The target was an SH3 domain-containing protein from Stomatobaculum.

Target sequence: MYLVCRSAAMYHSLTMFVSNCAESISLRESPSTQARALRQSPFGAPVTVLESAENGFYEVIYNGRRGYALAQYLSY

Starting nanobody, numbered sequentially rather than by an antibody scheme: QVQLQESGGGLVQAGGSLRLSCAASGSPVSNYVNTWYRQAPGKQREWVATMLRSGDTYYASSVEGRFTLSRDNAKNTVYLQMNSLKPEDTAVYYCNLYRRRVHYWGQGTQVTVSS

In silico complex, binder last:
Amino acid sequence: MYLVCRSAAMYHSLTMFVSNCAESISLRESPSTQARALRQSPFGAPVTVLESAENGFYEVIYNGRRGYALAQYLSY
Amino acid sequence: QVQLQESGGGLVQAGGSLRLSCAASGSPVSNYVNTWYRQAPGKQREWVATMLRSGDTYYASSVEGRFTLSRDNAKNTVYLQMNSLKPEDTAVYYCNLYRRRVHYWGQGTQVTVSS
């Protein structure tokens, strides 16, 4: 029995879109508003939601980069 | 009331180039976040590229290095320069302007890339 299916199922199940912002949001290296911003994700860009994280963040993949974004800025 | 008119689509061989234009009337394009989306038959609409009001640009990884956004404020037009085109770039391309929760859309322009 191999756990690849569990990982794949977790990682491809949910697409959300950057929203509720003026122009863009930060993709951060850890789930904190004080964490280093890795890049900006503009309004309307898709992200893949992997898991909920602390402090109101989701762990996401944006444009091939893994990081954390505030859930309040993501919508279906 | 902002109105958008897209143009510049067409048929091109793989490896070729096209420049899409999105001419706006009713308000300066520089007041808006500009996004290009594309949609191929039977597929979901795909984000392609965004220019913020500052002029900062962001690209989907599938087009980065090949597509370039620009803006000409005197002509009130935004452009998507598409180089090194591939068959997978075949789609209807839509211009979007966004500000203050309001979206304005163009009608779309067809891009067809033959191999």
């Amino acid at each position: 029995m191999y756990l690849v299916c569990r990982s794949a199922a977790m990682y491809h199940s949910l697409t959300m879109f950057v929203s509720n912002c003026a122009e863009s949001i930060s993709l951060r290296e850890s789930p904190s508003t004080q964490a280093r911003a890795l890049r900006q994700s503009p309004f309307g860009a898709p992200v893949t939601v992997l898991e909920s994280a602390e402090n109101g963040f989701y762990e996401v993949i944006y444009n091939g980069r893994r990081g954390y974004a505030l859930a309040q800025y993501l919508s279906y | 009331q902002v109105q958008l008119q897209e143009s510049g689509g067409g048929l091109v061989q793989a490896g070729g180039s096209l420049r899409l234009s999105c001419a706006a009337s009713g308000s300066p394009v520089s007041n808006y976040v500009n996004t290009w989306y594309r949609q191929a038959p039977g597929k979901q609409r795909e984000w392609v590229a965004t220019m913020l009001r500052s002029g900062d640009t962001y690209y989907a990884s599938s087009v980065e290095g090949r597509f370039t956004l620009s803006r000409d404020n005197a002509k009130n037009t935004v452009y998507l320069q598409m180089n090194s085109l591939k068959p997978e770039d075949t789609a209807v391309y839509y211009c979007n302007l966004y500000r203050r929760r309001v979206h304005y859309w163009g009608q779309g322009t067809q891009v067809t890339v033959s191999s």

All structures and binding effects here were computed, not measured.

The first mutant, R53K/Y58G, came out far behind the starting design in the prediction. In the nanobody's CDR2, R53 had formed a salt bridge with target E23, while Y58 had rested against target Q40 and P42. Lysine kept the positive charge and glycine removed the ring entirely, but the mutant could not be placed reliably on the target, and neither substitution could be blamed separately.

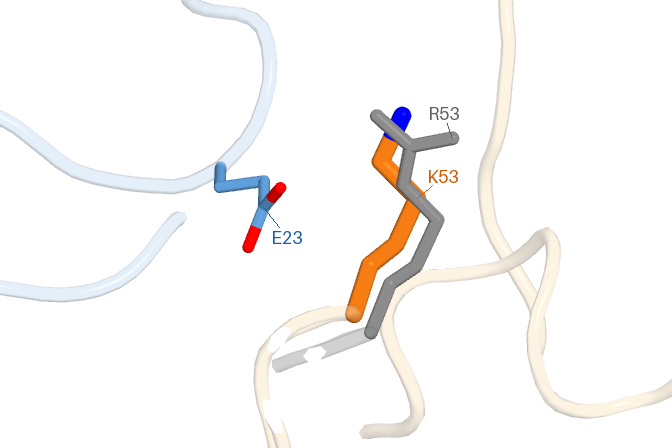
R53K beside target E23, with the old side chain in gray, the new one in orange and the target in blue. The close-ups each come from a single predicted structure, whose polar contacts are dashed; the description keeps to bonds found in a majority of the models.

R53T/Y98M was a better predicted binder than the start and became the current lead. T53 gave up the salt bridge to target E23 but gained a hydrogen bond to it, keeping the existing backbone hydrogen bond and packing. A short hydroxyl side chain plausibly suited the nearby carboxylate. In CDR3, M98 lay against target F43 as tyrosine had, and the unchanged R101 picked up a contact with target N20. The gain could not be divided between the two substitutions.

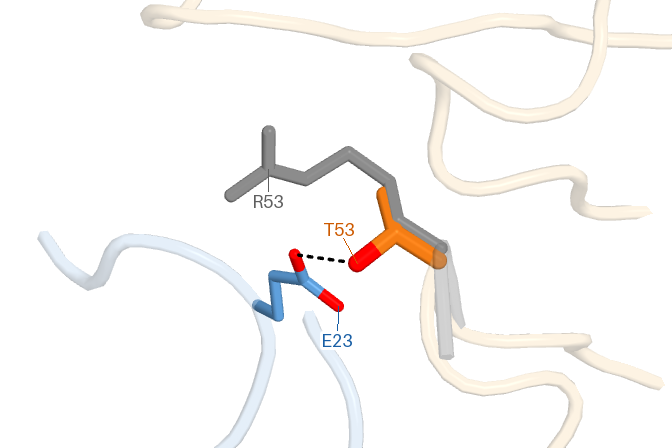
The R53T substitution next to target E23.

Adding Y58R to that lead had a strongly negative predicted effect. The tyrosine had covered target Q40 and P42, and with arginine no dependable binding pose emerged. Proline offers a nonpolar surface and neither target residue has a countercharge, so a long, charged side chain was probably a poor match.

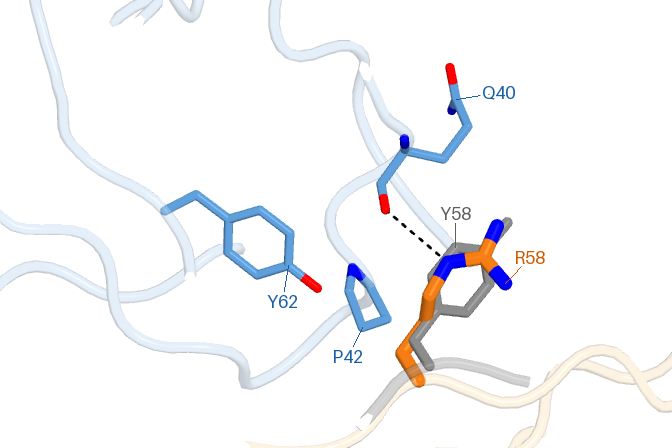
Y58R with target Q40, P42 and Y62.

M98I/H103F fell far behind the current lead in the prediction. Both M98 and H103 of CDR3 had leaned on target F43. Although their replacements were hydrophobic, the model no longer settled on a convincing complex. Branched isoleucine may have fitted against the ring less easily than flexible methionine, though this pair alone could not establish that.

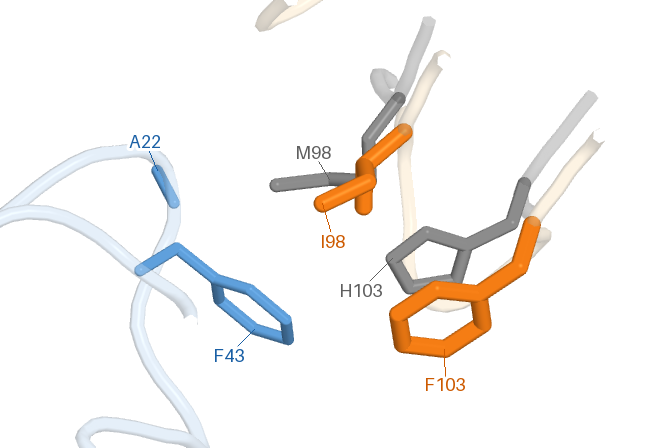
M98I/H103F alongside target A22 and F43.

T53H gave a much poorer predicted binder. Threonine had gripped target E23 through both backbone and side-chain hydrogen bonding, whereas the histidine mutant had no trustworthy placement. Histidine can also donate a hydrogen bond, which suggested that the donor's size and geometry mattered as well as its polarity.

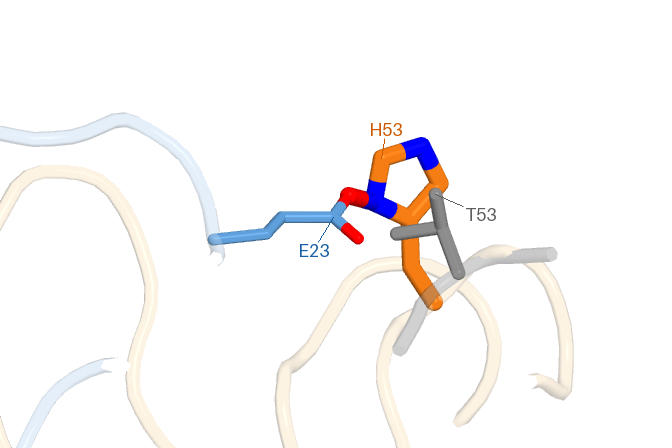
T53H shown with target E23.

With T53N/R101Y, the predicted effect was large and negative. In the current lead, T53 was hydrogen-bonded to target E23, and R101 both touched and hydrogen-bonded to target N20. The mutant altered both polar attachments to this target loop at once, and its pose was too uncertain to show which mattered more.

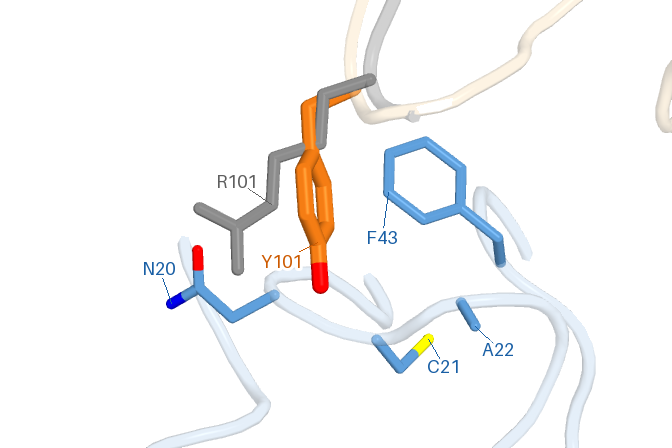
R101Y among target N20, C21, A22 and F43.

H103D came out behind in the prediction. The histidine ring had sat against target F43, while aspartate made no persistent contact with the target. A short, negatively charged side chain has little to offer a phenyl ring, so lost packing was the likely cost.

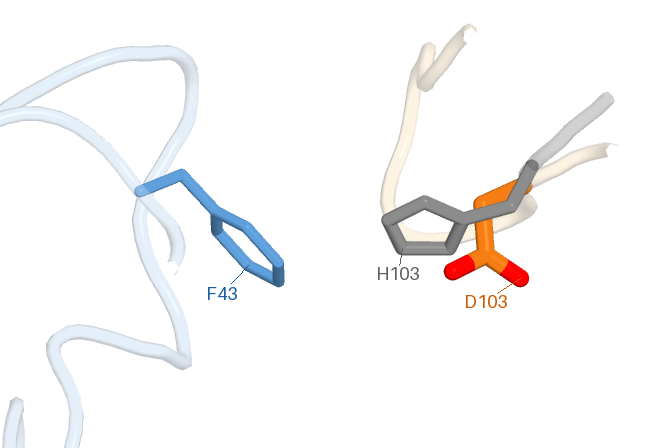
H103D next to target F43.

V33K/R101L was a far poorer predicted binder than the current lead. V33 in CDR1 had touched target E23, so a lysine there could in principle have paired with the acid. Leucine at 101, however, could not reproduce arginine's hydrogen bond to target N20. No credible complex was obtained, leaving the separate effects unresolved.

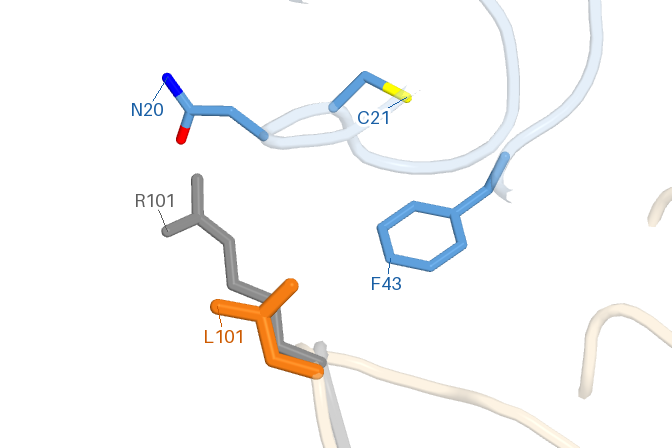
R101L laid onto the earlier design's pose, with target N20, C21 and F43.

Y58L came out ahead in the prediction and was carried forward, making the current lead R53T/Y58L/Y98M. Leucine contacted the same target residues as tyrosine, Q40 and P42, so the contacts alone did not explain the gain. One possibility was that a compact aliphatic side chain fitted the proline surface more comfortably than a phenol ring.

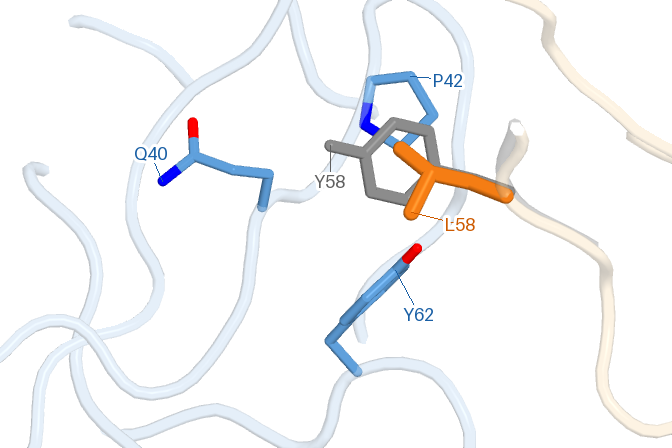
Y58L beside target Q40, P42 and Y62.

On this new lead, L52T had a strongly negative predicted effect. L52 in CDR2 had lain against target E23, and the threonine version could not be positioned with confidence. Glutamate has a nonpolar stretch below its charged tip, and leucine may have covered it in a way that shorter, more polar threonine could not.

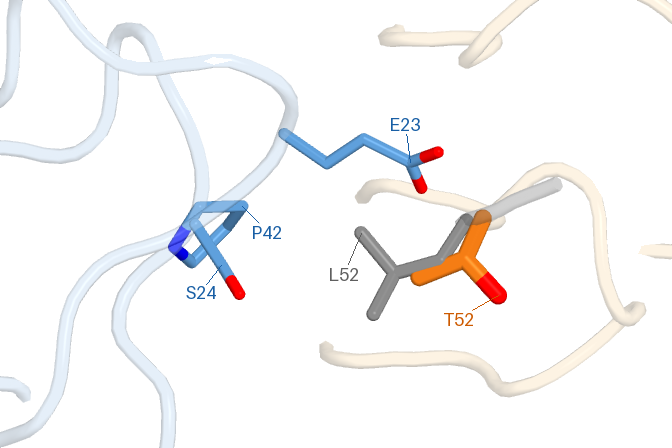
L52T superimposed on the earlier design's pose, with target E23, S24 and P42.

L58W landed far behind the current lead in the prediction. Where leucine had nestled against target Q40 and P42, tryptophan left the binding mode undefined. With tyrosine workable and leucine preferred, the indole was probably too bulky for this spot.

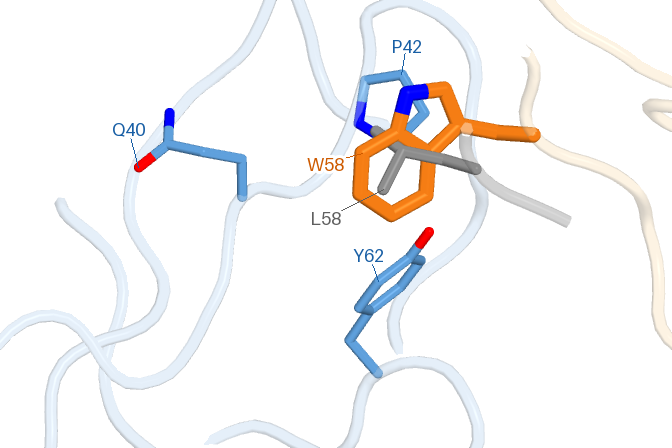
L58W with target Q40, P42 and Y62.

H103F was essentially neutral in the prediction, so the current lead kept its histidine. Phenylalanine met target F43 just as histidine had, suggesting that either ring could serve. This also pointed to M98I, alone or in combination, as the likelier problem in M98I/H103F, although that mutant had been made before Y58L.

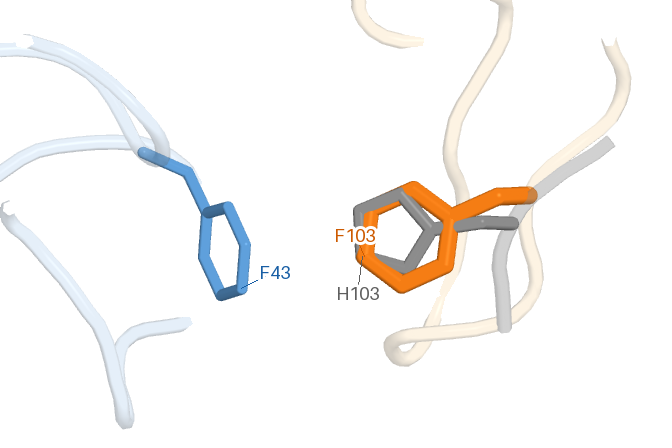
H103F alongside target F43.

T53R/R101G produced a much poorer predicted binder. In the current lead, R101 lay against target N20 and hydrogen-bonded to both its backbone and its side chain, none of which a glycine could be expected to replace. The mutant also exchanged the T53 hydroxyl at target E23 for the original arginine, and it lacked a reliable pose. Since R53 had been compatible with a defined complex at the start, losing R101 was the stronger suspect, though it was not tested alone.

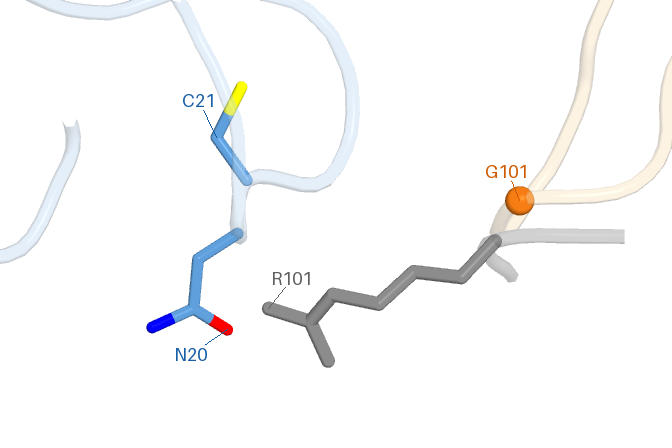
R101G near target N20 and C21.

The prediction put T35F/L58Q far behind the current lead. T35 in CDR1 had only grazed target F43, while L58 had covered target Q40 and P42. Phenylalanine might have crowded the first site, or glutamine might have been too polar for the second, but the modelled complex was too uncertain to tell.

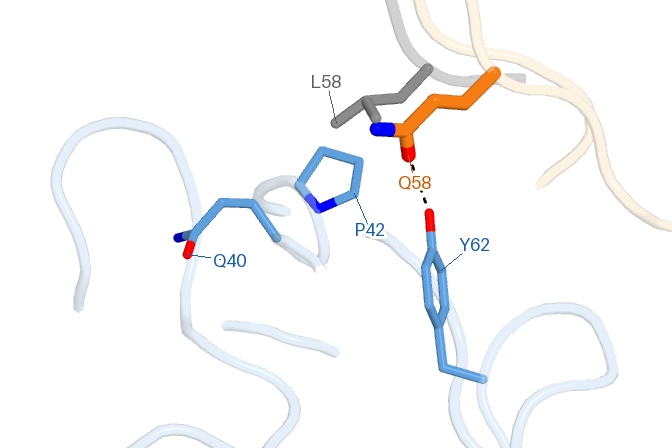
L58Q shown with target Q40, P42 and Y62.

For L58F/R101N, the predicted effect was strongly negative. F58 still rested on target Q40 and P42, but N101 lost arginine's hydrogen bonds and packing with target N20 and merely brushed target F43. Asparagine was probably too short to reach N20. A cost from F58 remained possible too, since leucine had already outperformed an aromatic residue there.

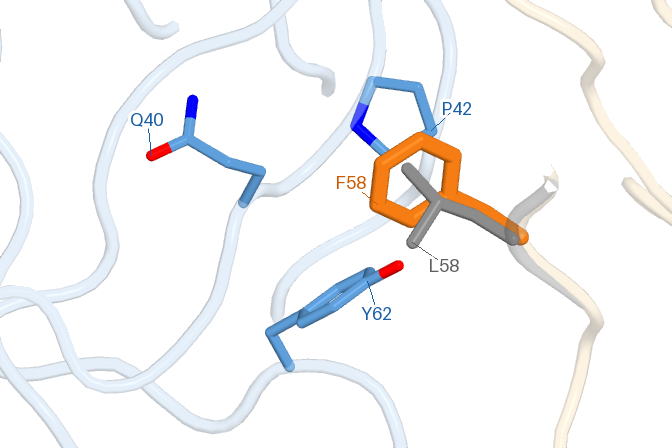
L58F next to target Q40, P42 and Y62.

T53K was a far poorer predicted binder than the current lead. It removed the threonine that had hydrogen-bonded to target E23, and no well-defined complex remained despite lysine's complementary charge. Together with T53H, this suggested that a precise fit to the glutamate counted for more than charge alone. The starting arginine may have managed because its guanidinium group offers a different bonding geometry.

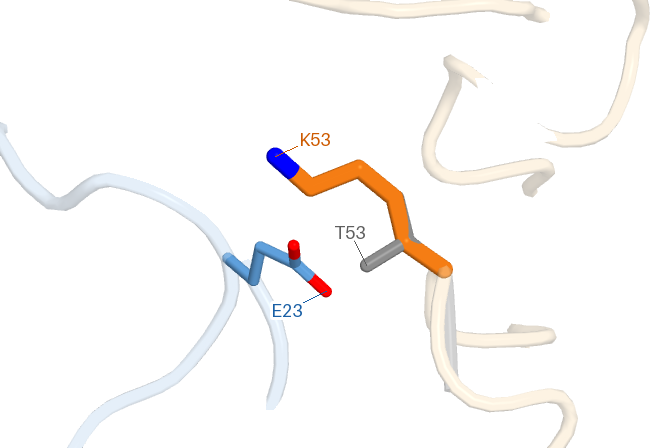
T53K placed on the earlier design's pose, beside target E23.

The best design overall was R53T/Y58L/Y98M, a far better predicted binder than the starting nanobody, with a confidently modelled interface.

Final sequence: QVQLQESGGGLVQAGGSLRLSCAASGSPVSNYVNTWYRQAPGKQREWVATMLTSGDTLYASSVEGRFTLSRDNAKNTVYLQMNSLKPEDTAVYYCNLMRRRVHYWGQGTQVTVSS

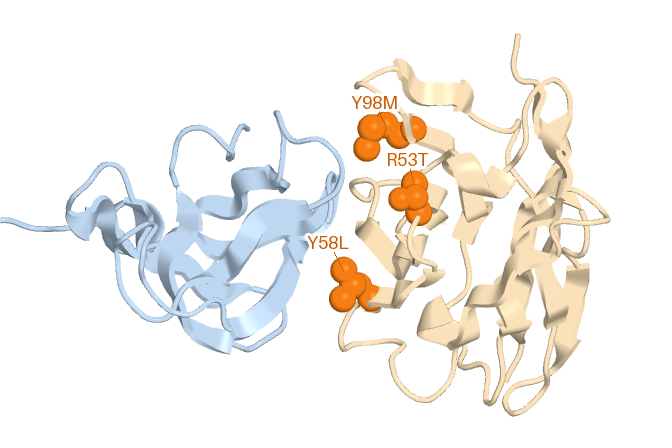
The whole final complex, with the target in pale blue, the nanobody in pale orange and the R53T/Y58L/Y98M side chains as orange spheres.

Overall, the predictions favored a binder that paired well-placed hydrogen bonds to the target's N20–E23 loop with snug packing around target P42 and F43. At target E23, that meant threonine at binder position 53, supported by nonpolar V33 and L52. At target N20, it appeared to mean the long reach of R101, although every replacement of that arginine came with another substitution. Target Q40 and P42 were best served by medium-sized, hydrophobic leucine at 58, and target F43 by methionine at 98 with a histidine or phenylalanine ring at 103.

The remaining contacts came from binder residues that were never varied. Framework W47 lay across target P42, A45, P46 and Y62, T50 touched target P42, and Y59 and S61 made backbone hydrogen bonds to target N63.

On the binder, the predictions disfavored lysine or histidine at 53, threonine at 52, arginine or tryptophan at 58, aspartate at 103, and every mutant lacking R101. They favored side chains whose size and shape fitted the local surface over added charge or bulk.